Biochemist: A phenylalanine sits on a target helix amid glutamates, threonines and a tyrosine. The protein is 2,3,4,5-tetrahydropyridine-2,6-dicarboxylate N-acetyltransferase from Planctomycetota, possibly just one domain, and the binder is a nanobody, numbered sequentially along its chain.

Target: MDGPVYPKLGRGVYIAPTAYVAGHVTLGDECTVMHQVVIRGDVSRIVIGARVNVQDGTIVHTKTGVDMAIADDVGIGHRAVVHCLRVGPHSLIGIGSIVLDDAVIGRDCIVAAGAVVPPGMQVPDGRVVAGVPARVVRDVRETDREYITFVIENYRRLNREHVAGKFPNAAPGG

Starting nanobody: DVQLQASGGGSVQAGGSLRLSCVASQNITIFLLLGWYRQVPGSQRERVALINNDNEVYAGSVEGRFTISRDNAKNSIYLQMNNLKPEDSAVYYCRALSDGSYWGQGTQVTVSS

Structure prediction before any mutation:
């Protein structure tokens, strides 16, 4: 039996106290992992690039024997399930969405809130997908790209604020 | 059909301050993002600051010196520019973003050394 496996963390990574990040996981520089997130690299590798935000309650896992990659500058909304092959850079995985086995999300994409991206779906660069099952519904516009950047920069600020202790957990009576 | 009217530009010595205003013809709460951009002749417009309902982000070159804010009752956004530098000289544009994008007329800011 080999010894314990620990994640590799870049510089400036924030992991909330209630998150579980374990196994063969790499988090690039300035990643932000919020409360009740699970990133579990126990059956394959999960490689996450720089400046990725993984918002509250999101689950990141992959199937046995299939390494997963999430590129730089990705936002992953609250309570998402990311269980896919790859997410391209500068993409947004919407609140409550589910991205299933072997799916590939391209660069500059938006997975709409609540969407279910079916297994193996290949989402080309610059697309918005929505629905259950998800389908391409339009191209990403310049305003969408600006919004993705806004989300990423906002979480880089929140990362610094949480590291600094700006938002301590409530302590009744104290 | 959204109209944005920017004002408050002018000339100022380095180290000085200016406050830009942008008034929209419609309720600004309907936009996903609002913001300020700037353009030097011969260059593309660059993002300076963006704001949604609760949060602001800034370009690195202005962080700590500029503050974006909004007043929903007046359908307005503002840019407070402190400790101005000559490289801040540009035409400043306000912008409202939703499914599309609406631009205000520019207001010139000139900072002399």
């Amino acid at each position: 039996m080999d010894g314990p496996v620990y994640p590799k963390l870049g510089r400036g990574v924030y992991i909330a106290p209630t998150a579980y990040v374990a196994g063969h996981v790499t988090l690039g520089d300035e990643c932000t992992v919020m409360h009740q997130v699970v990133i579990r690299g126990d059956v394959s590798r999960i490689v996450i690039g720089a400046r990725v935000n993984v918002q509250d309650g999101t689950i990141v896992h992959t199937k046995t024997g299939v390494d997963m990659a999430i590129a730089d500058d990705v936002g992953i909304g609250h309570r998402a399930v990311v269980h896919c092959l790859r997410v391209g850079p500068h993409s947004l995985i919407g609140i409550g969405s589910i991205v299933l086995d072997d799916a590939v999300i391209g660069r500059d994409c938006i997975v709409a809130a609540g969407a279910v991206v079916p297994p193996g779906m290949q989402v080309p660069d610059g697309r918005v997908v929505a629905g259950v099952p998800a389908r391409v519904v339009r191209d990403v516009r310049e305003t969408d790209r600006e919004y993705i950047t806004f989300v990423i920069e906002n979480y880089r600020r929140l990362n610094r604020e949480h590291v600094a202790g700006k938002f301590p957990n409530a302590a009744p009576g104290g | 059909d959204v109209q944005l009217q920017a004002s408050g530009g002018g000339s100022v010595q380095a180290g000085g301050s200016l406050r830009l205003s942008c008034v929209a013809s419609q309720n600004i709460t309907i936009f996903l993002l609002l913001g300020w951009y700037r353009q030097v002749p011969g260059s593309q417009r660059e993002r300076v600051a963006l704001i949604n309902n609760d949060n602001e982000v800034y370009a690195g070159s202005v962080e700590g010196r500029f503050t974006i804010s909004r007043d929903n009752a007046k359908n307005s956004i503002y840019l407070q520019m402190n400790n101005l530098k000559p490289e801040d000289s540009a035409v400043y544009y306000c912008r409202a973003l939703s499914d599309g994008s609406y631009w205000g007329q520019g207001t010139q800011v000139t900072v002399s050394s």

How do they meet?

Structural biologist: That phenylalanine, target F150, touches nanobody L33, L50, N52 and V57. The site runs from R141 to R160, so every lower number here belongs to the nanobody. All structures and outcomes are computed predictions, with no experiment to confirm them.

Biochemist: The first round is R95Y, in CDR3, where the arginine forms a salt bridge with target E142.

Structural biologist: It is predicted to be very harmful, leaving no reliable binding pose. Tyrosine lacks the positive charge that the glutamate probably needs.

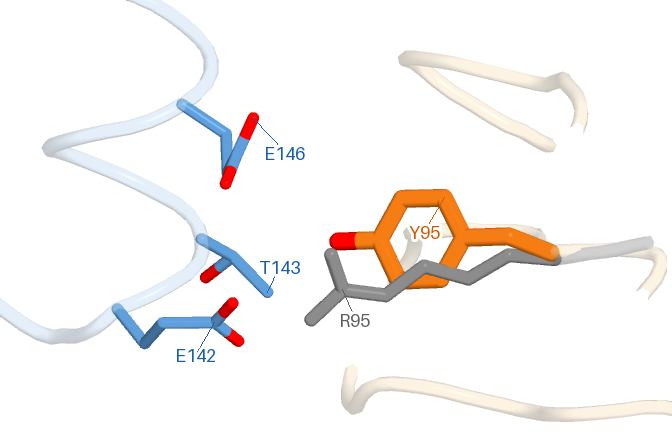
R95Y overlaid on the earlier pose near E142, T143 and E146, with the old side chain gray, the new one orange and target residues blue. Each close-up shows one of several predicted models, with close polar atoms joined by dashes; the text follows the consensus of the predictions, so the two can differ.

Biochemist: In CDR2, N55 rests against target N154 and hydrogen bonds to R157. What does N55F do?

Structural biologist: Severe damage is predicted, and the nanobody finds no convincing placement. The ring cannot replace that hydrogen bond and may be too bulky.

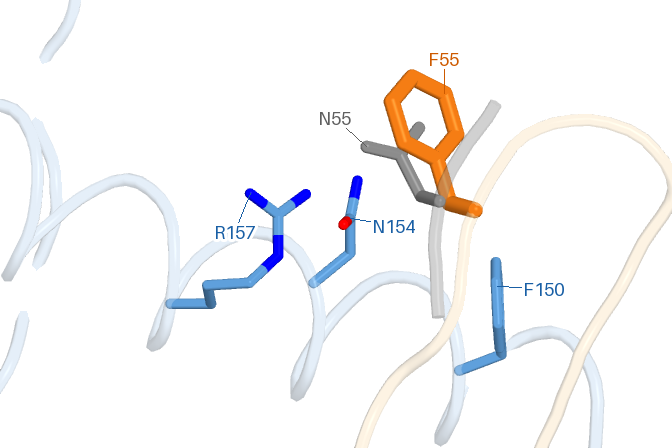
N55F with target F150, N154 and R157.

Biochemist: What about S98G? This CDR3 serine only grazes target T143.

Structural biologist: The edit is predicted to be highly advantageous and joins the best design so far. G98 makes a backbone hydrogen bond to T143. Glycine's flexibility and lack of a side chain probably let the loop settle closer.

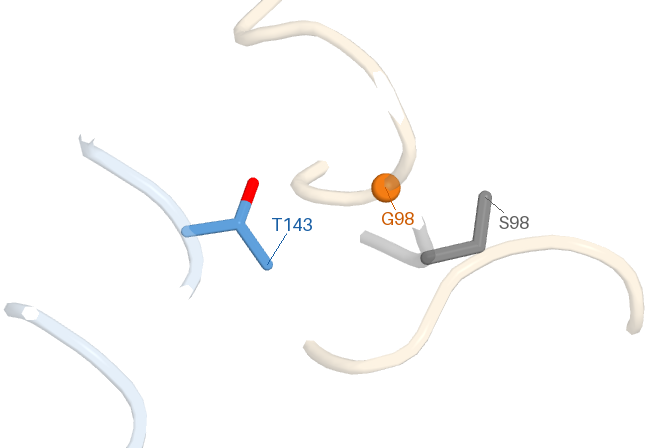
S98G with target T143.

Biochemist: With G98 present, N55 touches target F150 and N154 and hydrogen bonds to R157. How does N55D fare?

Structural biologist: It is predicted to be harmless, with no real gain, so N55 stays. Aspartate keeps the packing, hydrogen bonds to N154 and forms a salt bridge with R157. Stripping water from its charge may offset what those bonds offer.

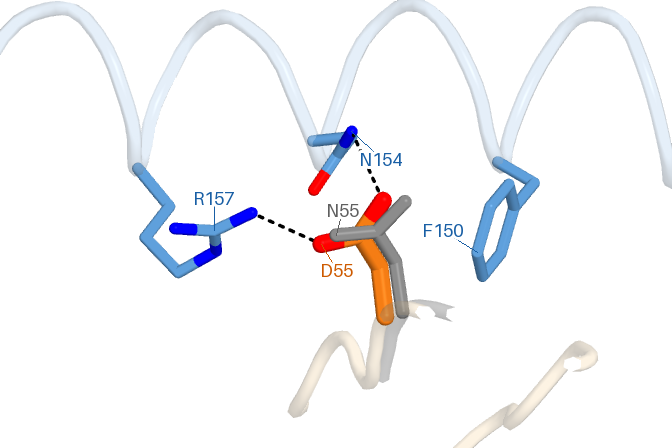
N55D with target F150, N154 and R157.

Biochemist: L97 in CDR3 lies against target T143 and E146. And L97M?

Structural biologist: Methionine is predicted to be tolerated, but is not kept. It covers the same residues, plausibly because it is similarly sized and nonpolar. Nanobody Y37 gains packing against E146, while L33 loses Y147 and G98 loses its hydrogen bond, so that bond may not be glycine's whole benefit.

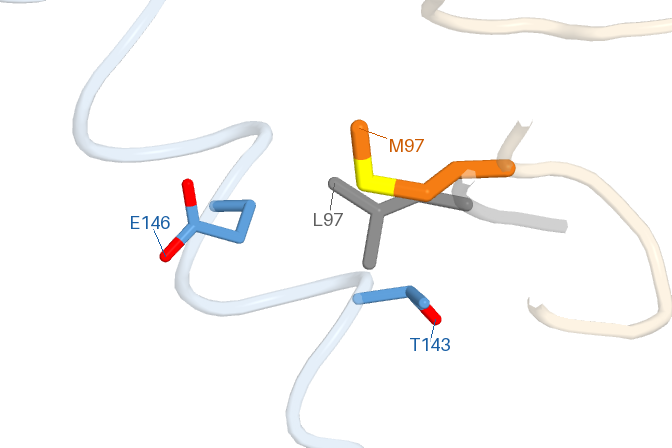
L97M with target T143 and E146.

Biochemist: Next comes N52R, at a CDR2 asparagine that contacts target F150.

Structural biologist: This is predicted to be helpful, and the best design so far now carries N52R/S98G. Arginine touches both Y147 and F150, although N55 loses its packing against N154. A long side chain with a flat, cationic tip suits aromatic rings, which may explain the gain.

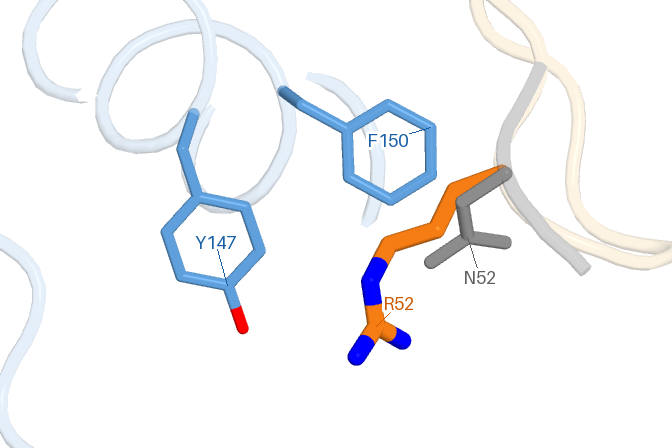
N52R with target Y147 and F150.

Biochemist: G98P replaces the glycine whose backbone hydrogen bonds to target T143. What follows?

Structural biologist: The prediction is that it is very damaging, with no dependable pose. Proline restricts the backbone and has no amide hydrogen to donate, and either could disrupt the loop's approach.

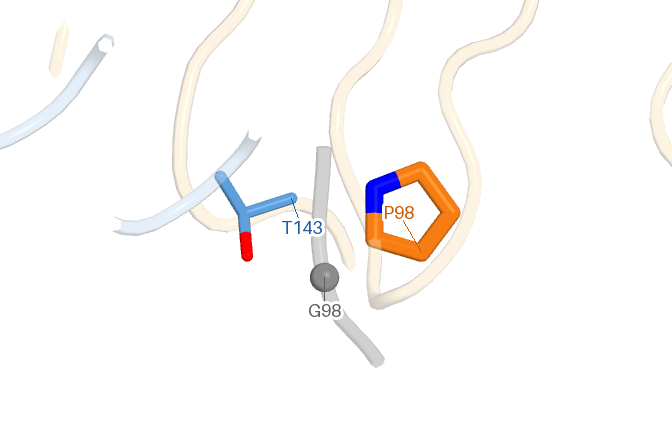
G98P with target T143.

Biochemist: Alongside R52, N55 packs only against target F150. How does N55D do in this setting?

Structural biologist: It is predicted to be tolerated, changing little, and is not adopted. D55 touches F150 and N154 and pairs with R157. Once more, added contacts bring no clear advantage.

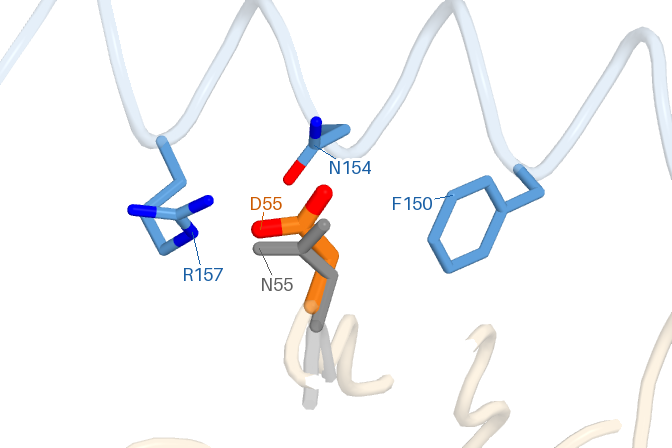
N55D in the R52 design, with target F150, N154 and R157.

Biochemist: I51 in CDR2 hardly reaches target F150. What comes of I51Y?

Structural biologist: A very harmful effect is predicted, and no trustworthy pose emerges. So faint a contact does not explain that. This position usually faces into a nanobody's core, where tyrosine might distort the support for CDR2.

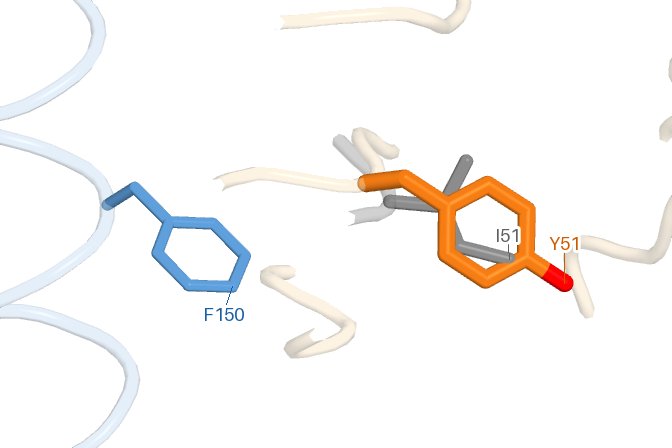
I51Y overlaid on the earlier pose, near target F150.

Biochemist: D99 in CDR3 now only brushes target R141. Does D99E matter?

Structural biologist: It is predicted to be harmless, without improving anything, so D99 remains. Glutamate also just skims R141, suggesting that this edge contributes little with either acid.

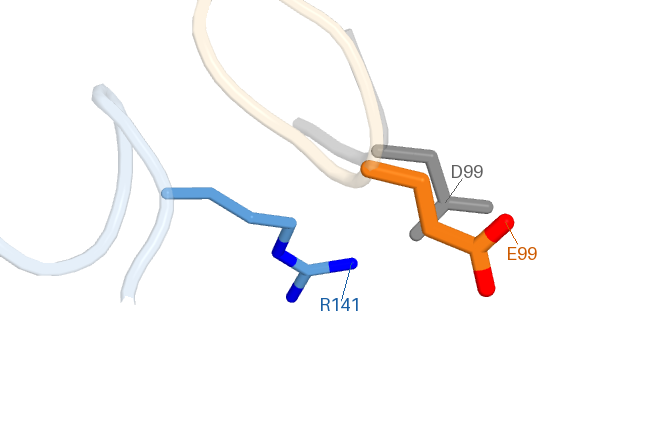
D99E with target R141.

Biochemist: And N55G, at the asparagine resting on target F150?

Structural biologist: That is predicted to be highly damaging, leaving the placement uncertain. Glycine removes the contact and may loosen the loop. Given the results with phenylalanine and aspartate, a compact polar side chain seems to fit best.

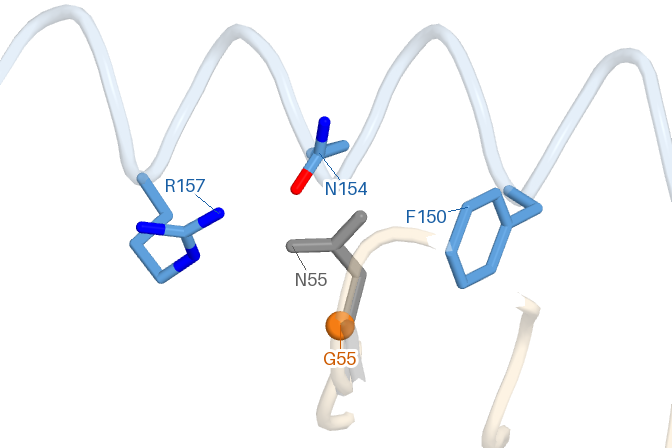
N55G overlaid on the earlier pose, near target F150, N154 and R157.

Biochemist: L97R changes the leucine lying against target T143 and E146. What is the result?

Structural biologist: Arginine is predicted to be very harmful here, and no credible pose remains. Despite the nearby target acids, this spot appears to need the nonpolar packing of leucine or methionine. Another positive charge close to nanobody R95 may also be unfavorable.

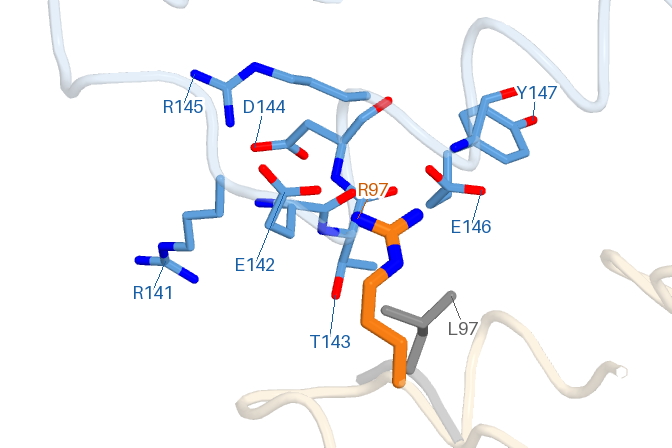
L97R overlaid on the earlier pose, near target R141 through Y147.

Biochemist: In CDR1, L32 contacts target T143 and Y147. How about L32M?

Structural biologist: The predicted damage is large. M32 holds no consistent target contact. Nanobody L33 also loses Y147, G98 loses its hydrogen bond, and N55 trades F150 for N154. Leucine's branched shape may brace this region in a way flexible methionine cannot.

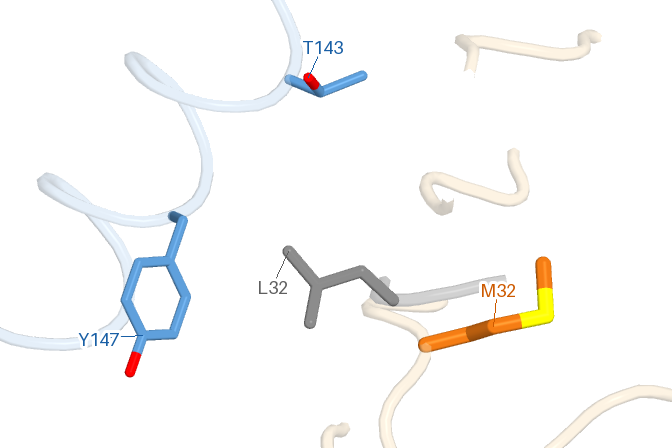
L32M with target T143 and Y147.

Biochemist: R52 lies against target Y147 and F150. What happens with R52M?

Structural biologist: It is predicted to be severely harmful, with no well-defined pose. Methionine is long but lacks arginine's polar tip, so length and greasiness alone seem insufficient.

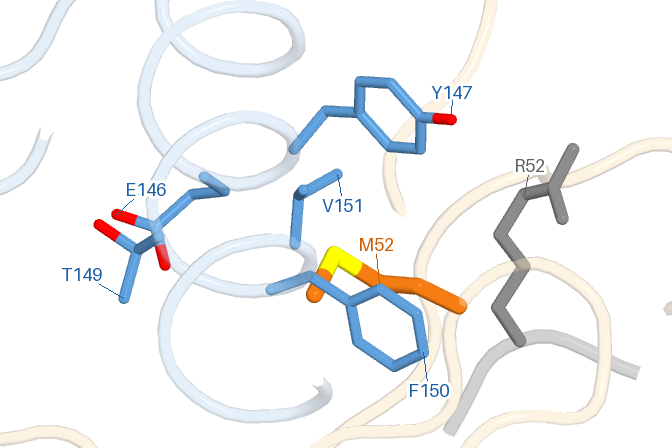
R52M overlaid on the earlier pose, near target E146, Y147, T149, F150 and V151.

Biochemist: And R52E, replacing that same arginine on the two rings?

Structural biologist: Glutamate is predicted to be harmful, though less so than methionine. It keeps F150 but loses Y147, supporting the idea that reaching both rings matters. Charge cannot be the whole story, and the contacts do not explain why methionine fares worse.

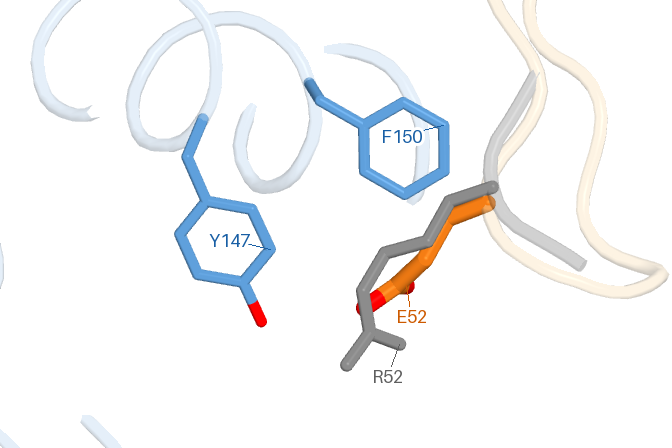
R52E with target Y147 and F150.

Biochemist: L50 in CDR2 also sits against target F150. What does L50F bring?

Structural biologist: It is predicted to be very damaging, and the model cannot place the nanobody reliably. Aromatic rings can stack, but a larger side chain probably crowds the residues already surrounding F150.

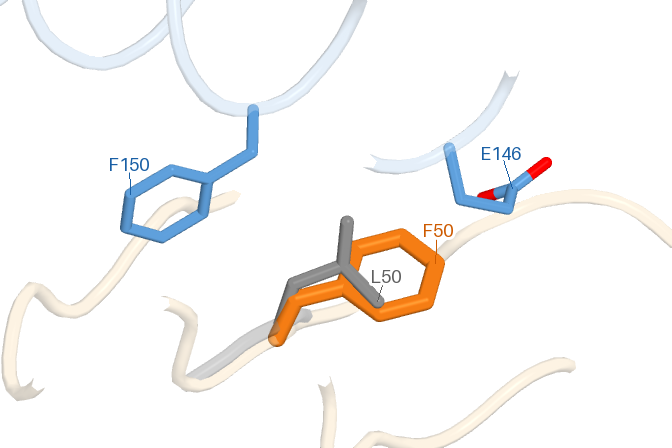
L50F overlaid on the earlier pose, near target E146 and F150.

Biochemist: R95 now forms salt bridges with both target E142 and E146. What about R95N?

Structural biologist: Asparagine is predicted to be highly harmful, giving no convincing pose. It is short and neutral, so, as with tyrosine, losing the charge pairing is the likely cause.

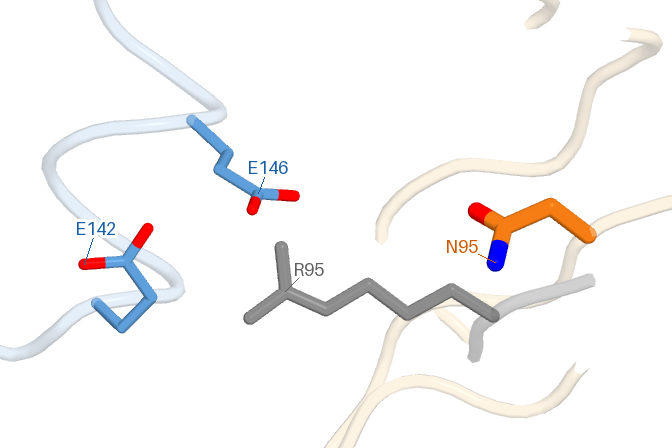
R95N with target E142 and E146.

Biochemist: Which design comes out best overall?

Structural biologist: The one carrying N52R/S98G. It is predicted to be far better than the start, with moderate confidence in its interface.

Final nanobody: DVQLQASGGGSVQAGGSLRLSCVASQNITIFLLLGWYRQVPGSQRERVALIRNDNEVYAGSVEGRFTISRDNAKNSIYLQMNNLKPEDSAVYYCRALGDGSYWGQGTQVTVSS

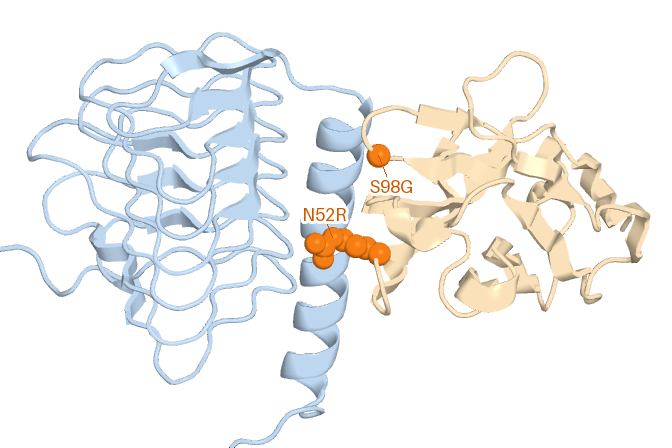
The final complex, with the target pale blue, the nanobody pale orange and the side chains changed by N52R/S98G as orange spheres.

Biochemist: So what does this target want from a binder?

Structural biologist: The predictions favor covering target Y147 and F150 with nanobody leucines at 32, 33 and 50, valine at 57 and arginine at 52. They favor R95 pairing with target E142 and E146, leucine or methionine at 97, and glycine at 98 beside T143. Position 55 suits asparagine or aspartate, and 99 takes either acid. Framework Y37 and R47 also engage target E146, and E63 pairs with R160, though no edit tests those contacts or L33 and V57.

The predictions argue against aromatics at 50, 51 and 55, neutral replacements at 95, arginine at 97, proline at 98, glycine at 55, methionine at 32, and methionine or glutamate at 52.